Mutating a nanobody against a Leucobacter DUF306 protein

The target is a DUF306 domain-containing protein from Leucobacter.

Target sequence: MNRSLRVLALSAALTGLLAFSACSSGDASVVGAWGAPDTRGEPSLVFEQDGSYSGNDGCNNVGGRWSEDGDSIDLGNMHSTLMYCEGVDTWLGLARSAELSGDTLTLLDEDGGEIGTLQRADG

Starting nanobody, numbered sequentially like the target: QVQLQESGGGLVQPGGSLRLSCAASGSISSLSLMGWYRQAPGKQRELVAAIFKSGRTLYADSVKGRFTISRDNAKNTVYLQMNSLKPEDTAVYYCTARASGAAEQYWGQGTQVTVSS

Co-folded model of the target and the binder:
């Protein structure tokens, strides 16, 4: 076993660039639920494998289509009614893209500014 | 902090026109959303129109075809051209803006629009 690992390591040293090409950052998928989908007044999103998403910004139903663009998630032009709800911060409705890191989804506006985060729901 | 100042409200007869303006001032780096909400007596505040920095617009169904929202990003100013005004458009009109990067949503003090024969 140590001989095979050393031979593979020497081969990997000669092809050490293969380790870079085999290294994937895609250990987690955005597909699934984020935030508090069953809690009134709290933001949530659900991403589907078919490229759709839906959710609620705490006040409005939201949704659209998503795709991956490099290390980020493009949310497109999220539809929302932009209704006013007293005491509810509806920041999610301004999201244009997202970045996934483990169990945290970071939402960004059109200027790339972070507007909030959602935690992965029951998984 | 961002301050919003509305202007252009007033009294007008049915079928008339008004143009509202709202200028943002203060510590502004970028405004991702600007828009107008209105509140009639005894009613909840409702969306009239909104415009994103990109120029994408949203309108309430009740004003589509009659109202036009626009913005001047260099001046941090949003405009609402209101044509074919109806008595049902009578309300206090509030300017709103949201800064990039999850800053607060800001509100103006409101301007009265009254449509009465």
């Amino acid at each position: 076993m140590n001989r095979s690992l050393r031979v593979l390591a020497l081969s990997a040293a000669l092809t050490g660039l293969l380790a870079f090409s085999a290294c994937s950052s895609g250990d987690a998928s955005v597909v699934g639920a984020w935030g508090a989908p069953d809690t009134r007044g709290e933001p949530s999103l659900v991403f589907e494998q078919d490229g759709s998403y839906s959710g609620n910004d705490g006040c409005n139903n939201v949704g659209g289509r998503w795709s991956e663009d490099g290390d980020s998630i493009d949310l497109g032009n999220m539809h929302s009614t932009l209704m006013y709800c007293e005491g509810v911060d509806t920041w999610l409705g301004l999201a244009r893209s997202a970045e996934l890191s483990g169990d945290t989804l970071t939402l960004l506006d059109e200027d790339g500014g972070e507007i909030g985060t959602l935690q992965r729901a029951d998984g | 902090q961002v301050q919003l100042q509305e202007s252009g409200g007033g009294l007008v007869q049915p079928g008339g026109s008004l143009r509202l303006s709202c200028a943002a001032s203060g510590s502004i780096s970028s405004l991702s959303l600007m828009g107008w909400y209105r509140q009639a007596p005894g009613k909840q505040r409702e969306l009239v129109a909104a415009i994103f920095k990109s120029g994408r617009t949203l309108y309430a169904d009740s004003v589509k075809g009659r109202f036009t929202i626009s913005r001047d990003n260099a001046k941090n100013t949003v405009y609402l051209q209101m044509n074919s005004l109806k008595p049902e458009d009578t309300a206090v009109y509030y300017c709103t803006a949201r800064a990039s990067g999850a800053a607060e949503q800001y509100w103006g003090q409101g301007t009265q629009v009254t449509v009465s024969s």

All structures and outcomes here are computed predictions, with no experiment behind them.

Q: The first trial mutates the nanobody's Leu58 to Gly in CDR2 and Arg98 to Ser in CDR3. What happens?

A: Predicted affinity is far lower, and the variant has no reliable pose. In the starting design, which remains the incumbent, Leu58 rests against target Leu82, while Arg98 forms a salt bridge with target Asp89 and lies against Leu94. Either shortening could be responsible.

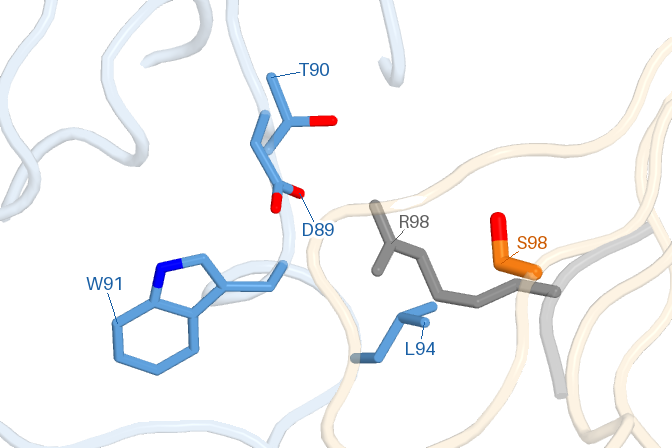
Arg98 to Ser, overlaid on the earlier pose near target Asp89 and Leu94, with the old side chain gray, the new one orange and target residues blue. Each close-up shows one of several predicted models, with close polar atoms joined by dashes; the text follows the consensus of the predictions, so the two can differ.

Q: What about Ser30 to Asn in CDR1, with Gly101 to Leu in CDR3?

A: The pair scores far below the incumbent and cannot be placed with confidence. Ser30 normally hydrogen-bonds to target Asp111, and Gly101's backbone to target Asp109. Larger residues may disturb either bond.

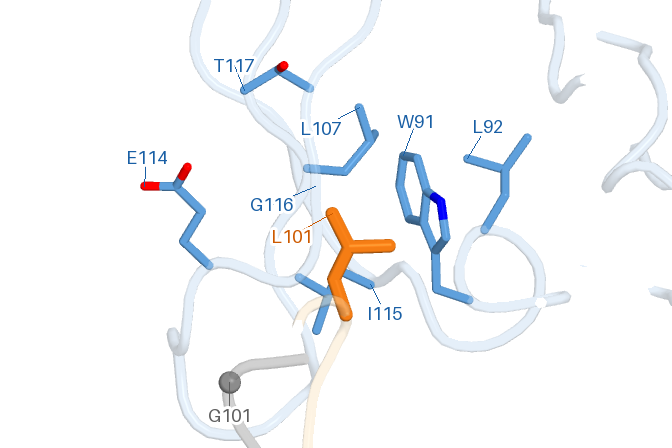
Gly101 to Leu, overlaid on the earlier pose near target Glu114 and Ile115.

Q: How does the nanobody fare with Ser30 to Asp and, in CDR2, Ser54 to Asp?

A: It is a much poorer predicted binder, with an uncertain pose. These serines hydrogen-bond to target Asp111 and Glu110 respectively, so aspartates probably bring repulsion to an already acidic loop.

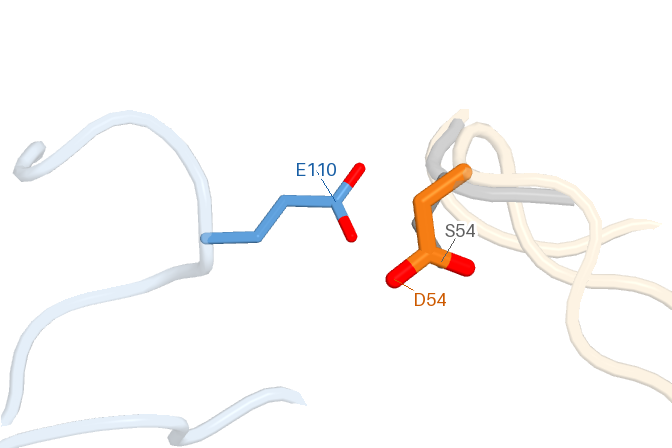
Ser54 to Asp beside target Glu110.

Q: What does Arg56 to Pro do in CDR2?

A: It scores about level with the incumbent, which stays. Arg56's contact with target Asn77 disappears, but the nanobody's Phe52 gains contact with target Arg96, and Lys53 gains a backbone hydrogen bond to target Glu110. The arginine seems dispensable, or its loss is offset.

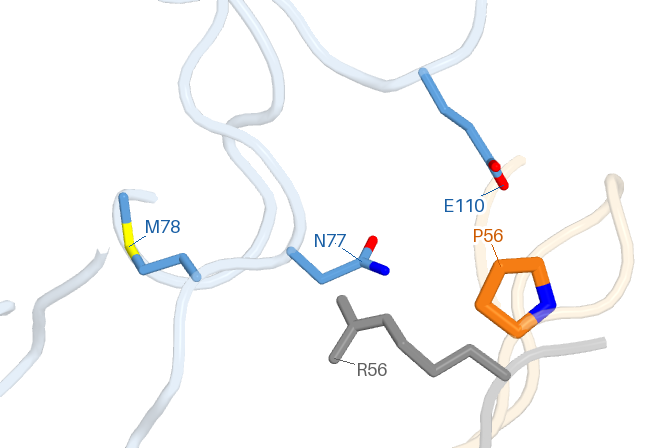
Arg56 to Pro near target Asn77 and Met78.

Q: Suppose Ser32 to His, in CDR1, accompanies Arg98 to Ser?

A: This is expected to hurt badly, and no dependable pose emerges. Ser32 only grazes target Leu94 and Asp109. Serine at 98 again cannot supply the salt bridge to target Asp89, although the histidine may also contribute.

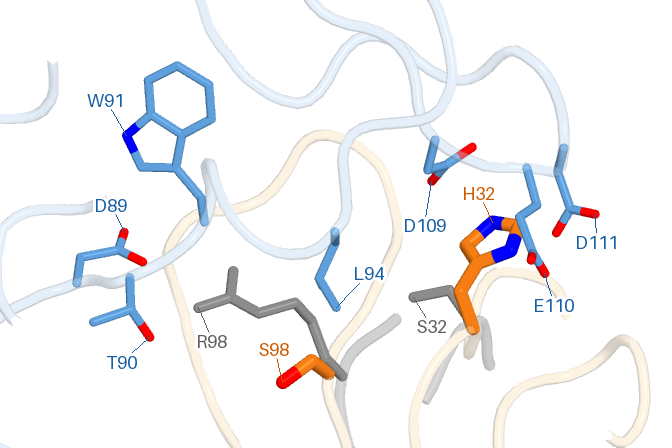
Arg98 to Ser and Ser32 to His, overlaid on the earlier pose near target Asp89, Leu94 and Asp109.

Q: And Arg56 to Ser with Arg98 to Gly?

A: Predicted affinity is much lower, and the pose is unresolved. The arginines ordinarily reach target Asn77 and Asp89 respectively. Since position 56 tolerates proline, suspicion falls on losing Arg98, though that mutation is not isolated.

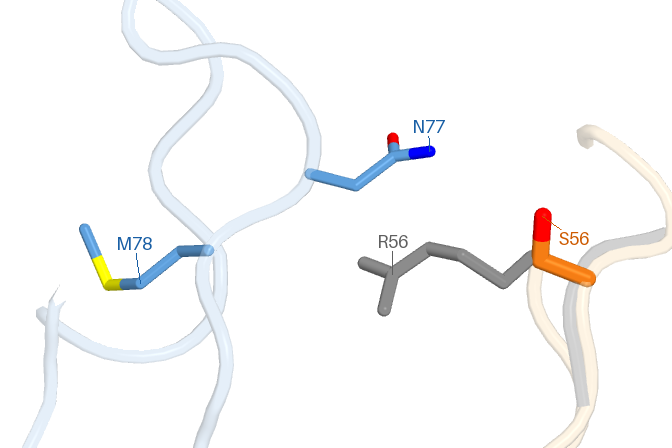
Arg56 to Ser, overlaid on the earlier pose near target Asn77 and Met78.

Q: What follows from Ala50 to Ile in CDR2?

A: The variant scores below the incumbent, without a trustworthy pose. Ala50 just brushes target Leu82. Isoleucine suits that neighbour chemically, but there may be too little room for it.

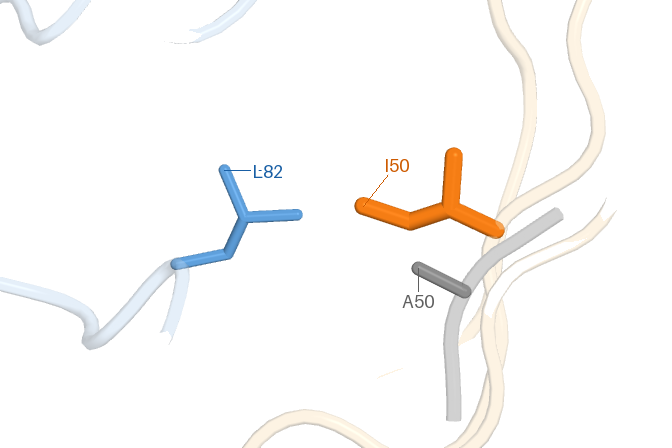
Ala50 to Ile beside target Leu82.

Q: How does Phe52 to Arg, in CDR2, compare?

A: It is a far poorer predicted binder whose placement is unclear. Phe52's ring lies against target Leu94 and Glu110. Arginine might complement the glutamate, but plausibly suits the leucine poorly and could be repelled by nearby target Arg96.

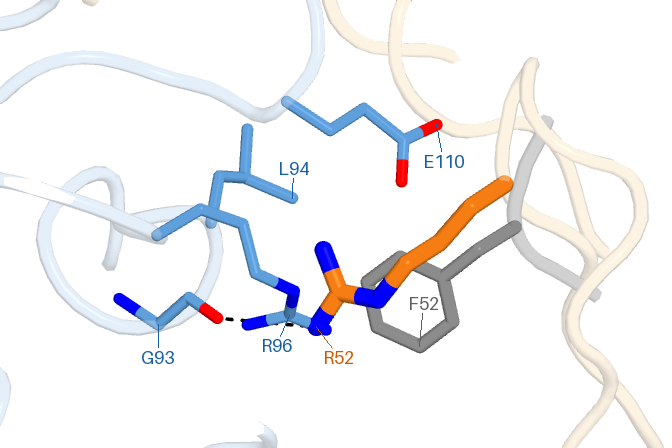
Phe52 to Arg among target Leu94, Arg96 and Glu110.

Q: What is the effect of Gly101 to Phe alone?

A: It is expected to hurt greatly, leaving no convincing pose. Glycine's backbone bond to target Asp109 probably requires a close approach or a conformation that a bulky side chain prevents.

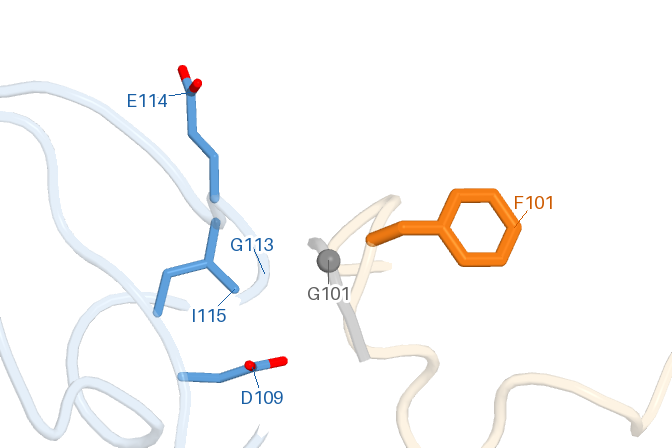
Gly101 to Phe near target Asp109, Glu114 and Ile115.

Q: Where does Leu33 to Trp in CDR1, with Arg56 to Tyr, leave the design?

A: It scores far below the incumbent, and its pose is doubtful. Leu33 nestles against target Leu94, and Arg56 against target Asn77. Tryptophan may overfill the hydrophobic contact, but tyrosine cannot be cleared of blame.

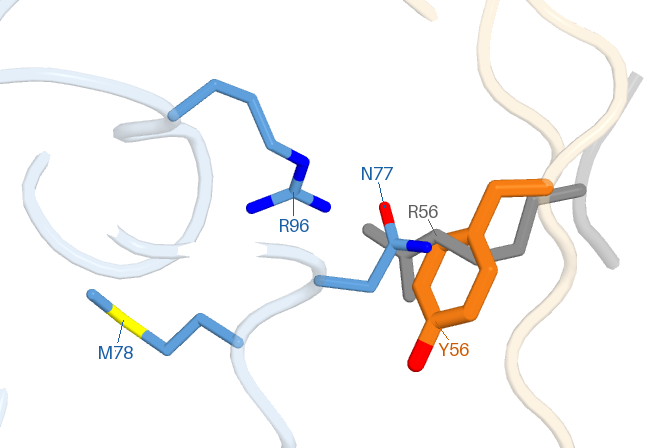
Arg56 to Tyr near target Asn77, Met78 and Arg96.

Q: What comes of Ser32 to Leu with Ala102 to Tyr in CDR3?

A: Predicted affinity is higher, and this becomes the incumbent. Leu32 settles against target Asp109 and Glu110, making fuller contact than serine did. Where Ala102 skimmed target Glu114 and Ile115, Tyr102 makes a backbone-to-backbone hydrogen bond with Glu114. Either gain could outweigh the lost bond between the nanobody's Ser100 and target Asp111.

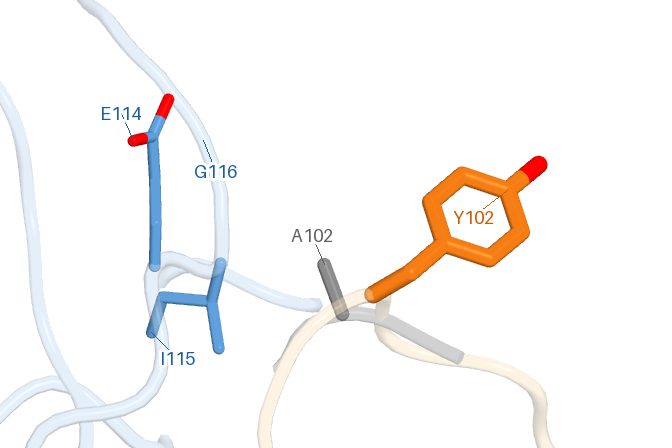
Ala102 to Tyr beside target Glu114, Ile115 and Gly116.

Q: On that background, what does Phe52 to Tyr do?

A: It gives a better predicted binder and is carried forward. The contacts do not explain why: Phe52 sits against target Leu94, whereas Tyr52 only brushes Leu94 and Leu82, and the nanobody's Tyr102 loses its bond to target Glu114.

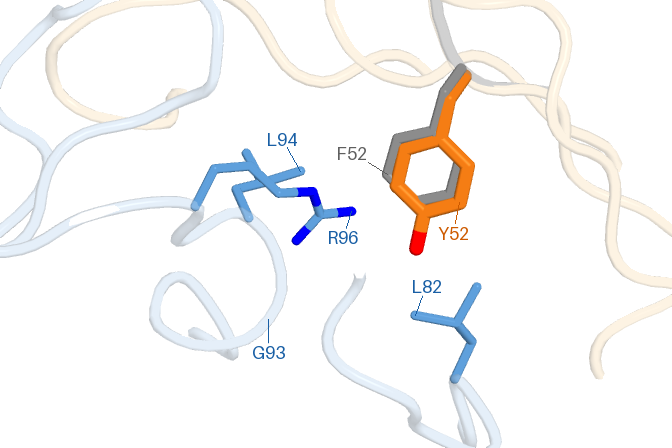
Phe52 to Tyr near target Leu82, Leu94 and Arg96.

Q: What if Leu32 is mutated to Thr?

A: Predicted affinity is far lower. Threonine keeps contact with target Asp109 but loses Glu110. This suggests that leucine's longer nonpolar side chain matters, even against an acidic loop, whose residues also offer carbon atoms to lean on.

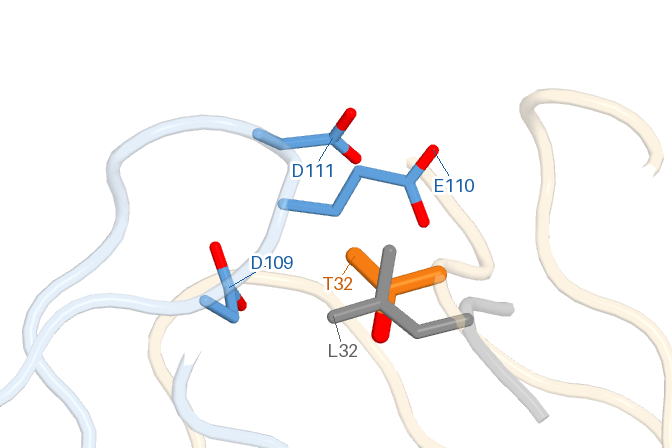
Leu32 to Thr beside target Asp109, Glu110 and Asp111.

Q: How do Tyr52 to Thr and Gly101 to Arg fare together?

A: They are expected to hurt severely, and the pose is unreliable. The ring near target Leu82 and Leu94 goes, as does the glycine bonded to target Asp109. Crowding at 101 would fit the phenylalanine result, but either mutation may be costly.

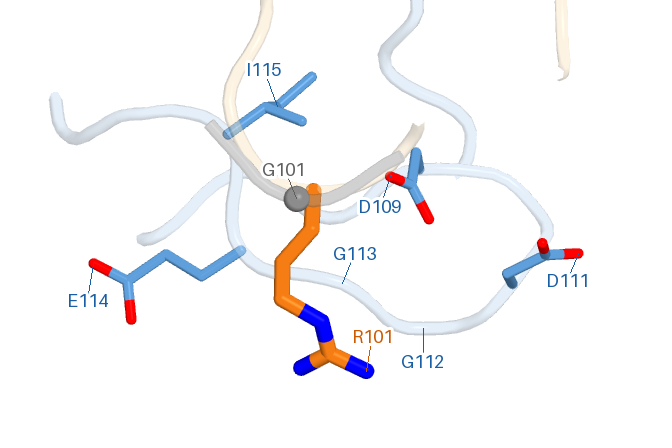
Gly101 to Arg, overlaid on the earlier pose near target Asp109, Asp111 and Glu114.

Q: What does Ala103 to Met do in CDR3?

A: It scores far below the incumbent. Alanine has no consistent target contact, while methionine presses against target Leu94 and Ile115. Those apparently suitable hydrophobic contacts do not account for the drop; perhaps the added bulk strains the loop.

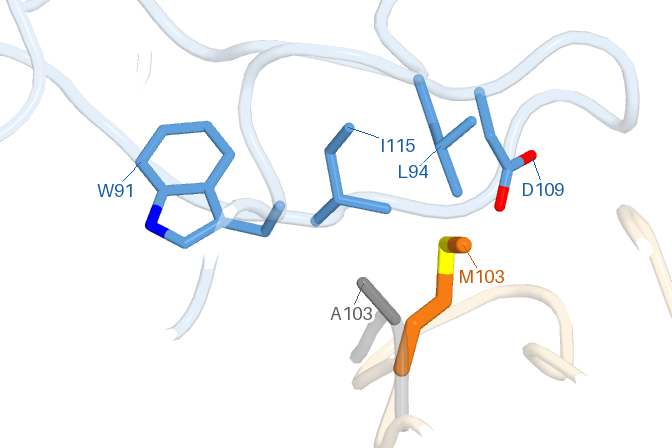
Ala103 to Met near target Trp91, Leu94 and Ile115.

Q: And Tyr102 to Ser with Ala103 to Gly?

A: The pair is expected to help and becomes the incumbent. Ser102 grazes target Glu114, as tyrosine did, and also Ile115; Gly103 comes into light contact with target Leu94 and Ile115. Elsewhere, the nanobody's Leu32 gains contact with target Leu94, Lys53 meets target Glu110, and Arg98 hydrogen-bonds to target Thr90. A slimmer loop may seat better, though neither mutation earns the credit alone.

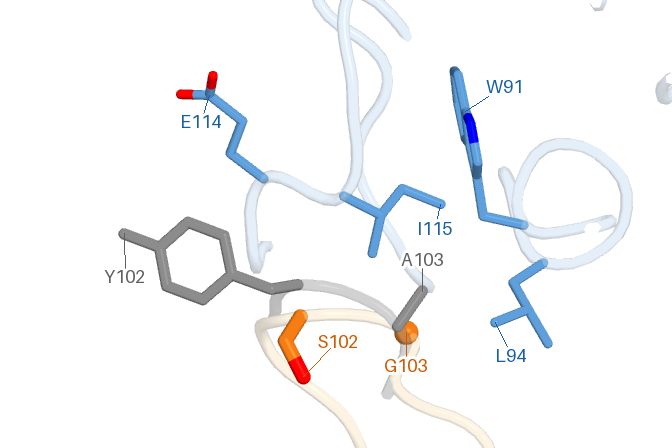
Tyr102 to Ser and Ala103 to Gly near target Leu94, Glu114 and Ile115.

Q: What results from Ala50 to Leu with Arg56 to Asp?

A: This is a much poorer predicted binder. Leu50 makes firmer contact with target Leu82 than alanine did. Asp56 loses target Asn77, though it removes a like-charge pairing with target Arg96. The nanobody's Leu33, Lys53 and Leu58 lose contact with target Leu82, Glu110 and Thr81 respectively. Bulk at 50 may displace its neighbours, consistent with the isoleucine result, but the aspartate could also contribute.

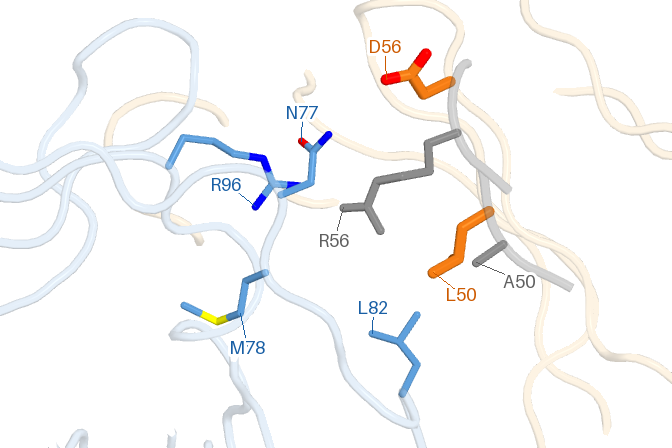
Arg56 to Asp and Ala50 to Leu near target Asn77, Leu82 and Arg96.

The best design overall carries Ser32 to Leu, Phe52 to Tyr, Ala102 to Ser and Ala103 to Gly. It scores far above the start, with a confidently predicted interface.

Final sequence: QVQLQESGGGLVQPGGSLRLSCAASGSISSLLLMGWYRQAPGKQRELVAAIYKSGRTLYADSVKGRFTISRDNAKNTVYLQMNSLKPEDTAVYYCTARASGSGEQYWGQGTQVTVSS

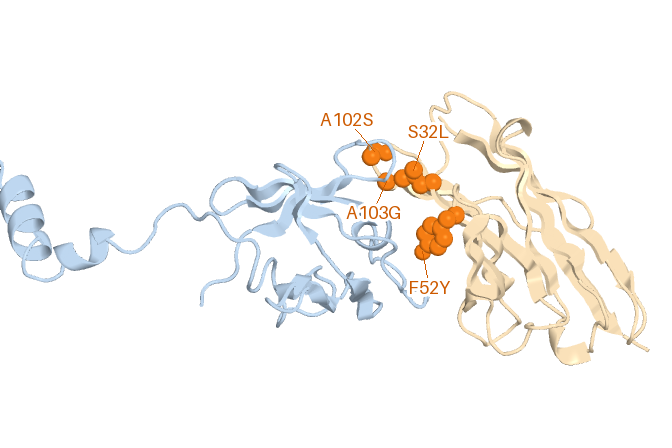
The final complex, with the target pale blue, the nanobody pale orange and side chains differing from the start as orange spheres.

Against the target's acidic Asp109 to Asp111 loop, the predictions favor hydrogen bonds from the nanobody's Ser30, Ser100 and Gly101 backbone, a salt bridge from Lys53 and nonpolar contact from Leu32. They also favor keeping Arg98, which engages target Asp89, Thr90 and Leu94, although it is never mutated alone.

The target's Leu82 and Leu94 are met by the nanobody's Leu33, with Leu47 and Leu58 also covering Leu82. Framework residues Tyr37, Arg45 and Trp107 contact target Tyr84, and Tyr37 bonds to the Leu82 backbone. The framework positions go untested.

Elsewhere on the nanobody, the predictions favor an aromatic ring at 52, preferably tyrosine, alanine at 50, glycine at 101, and serine and glycine together at 102 and 103. They disfavor bulk at 50, 101 and 103, arginine at 52, threonine in place of Leu32, and paired aspartates at 30 and 54 facing the acidic loop.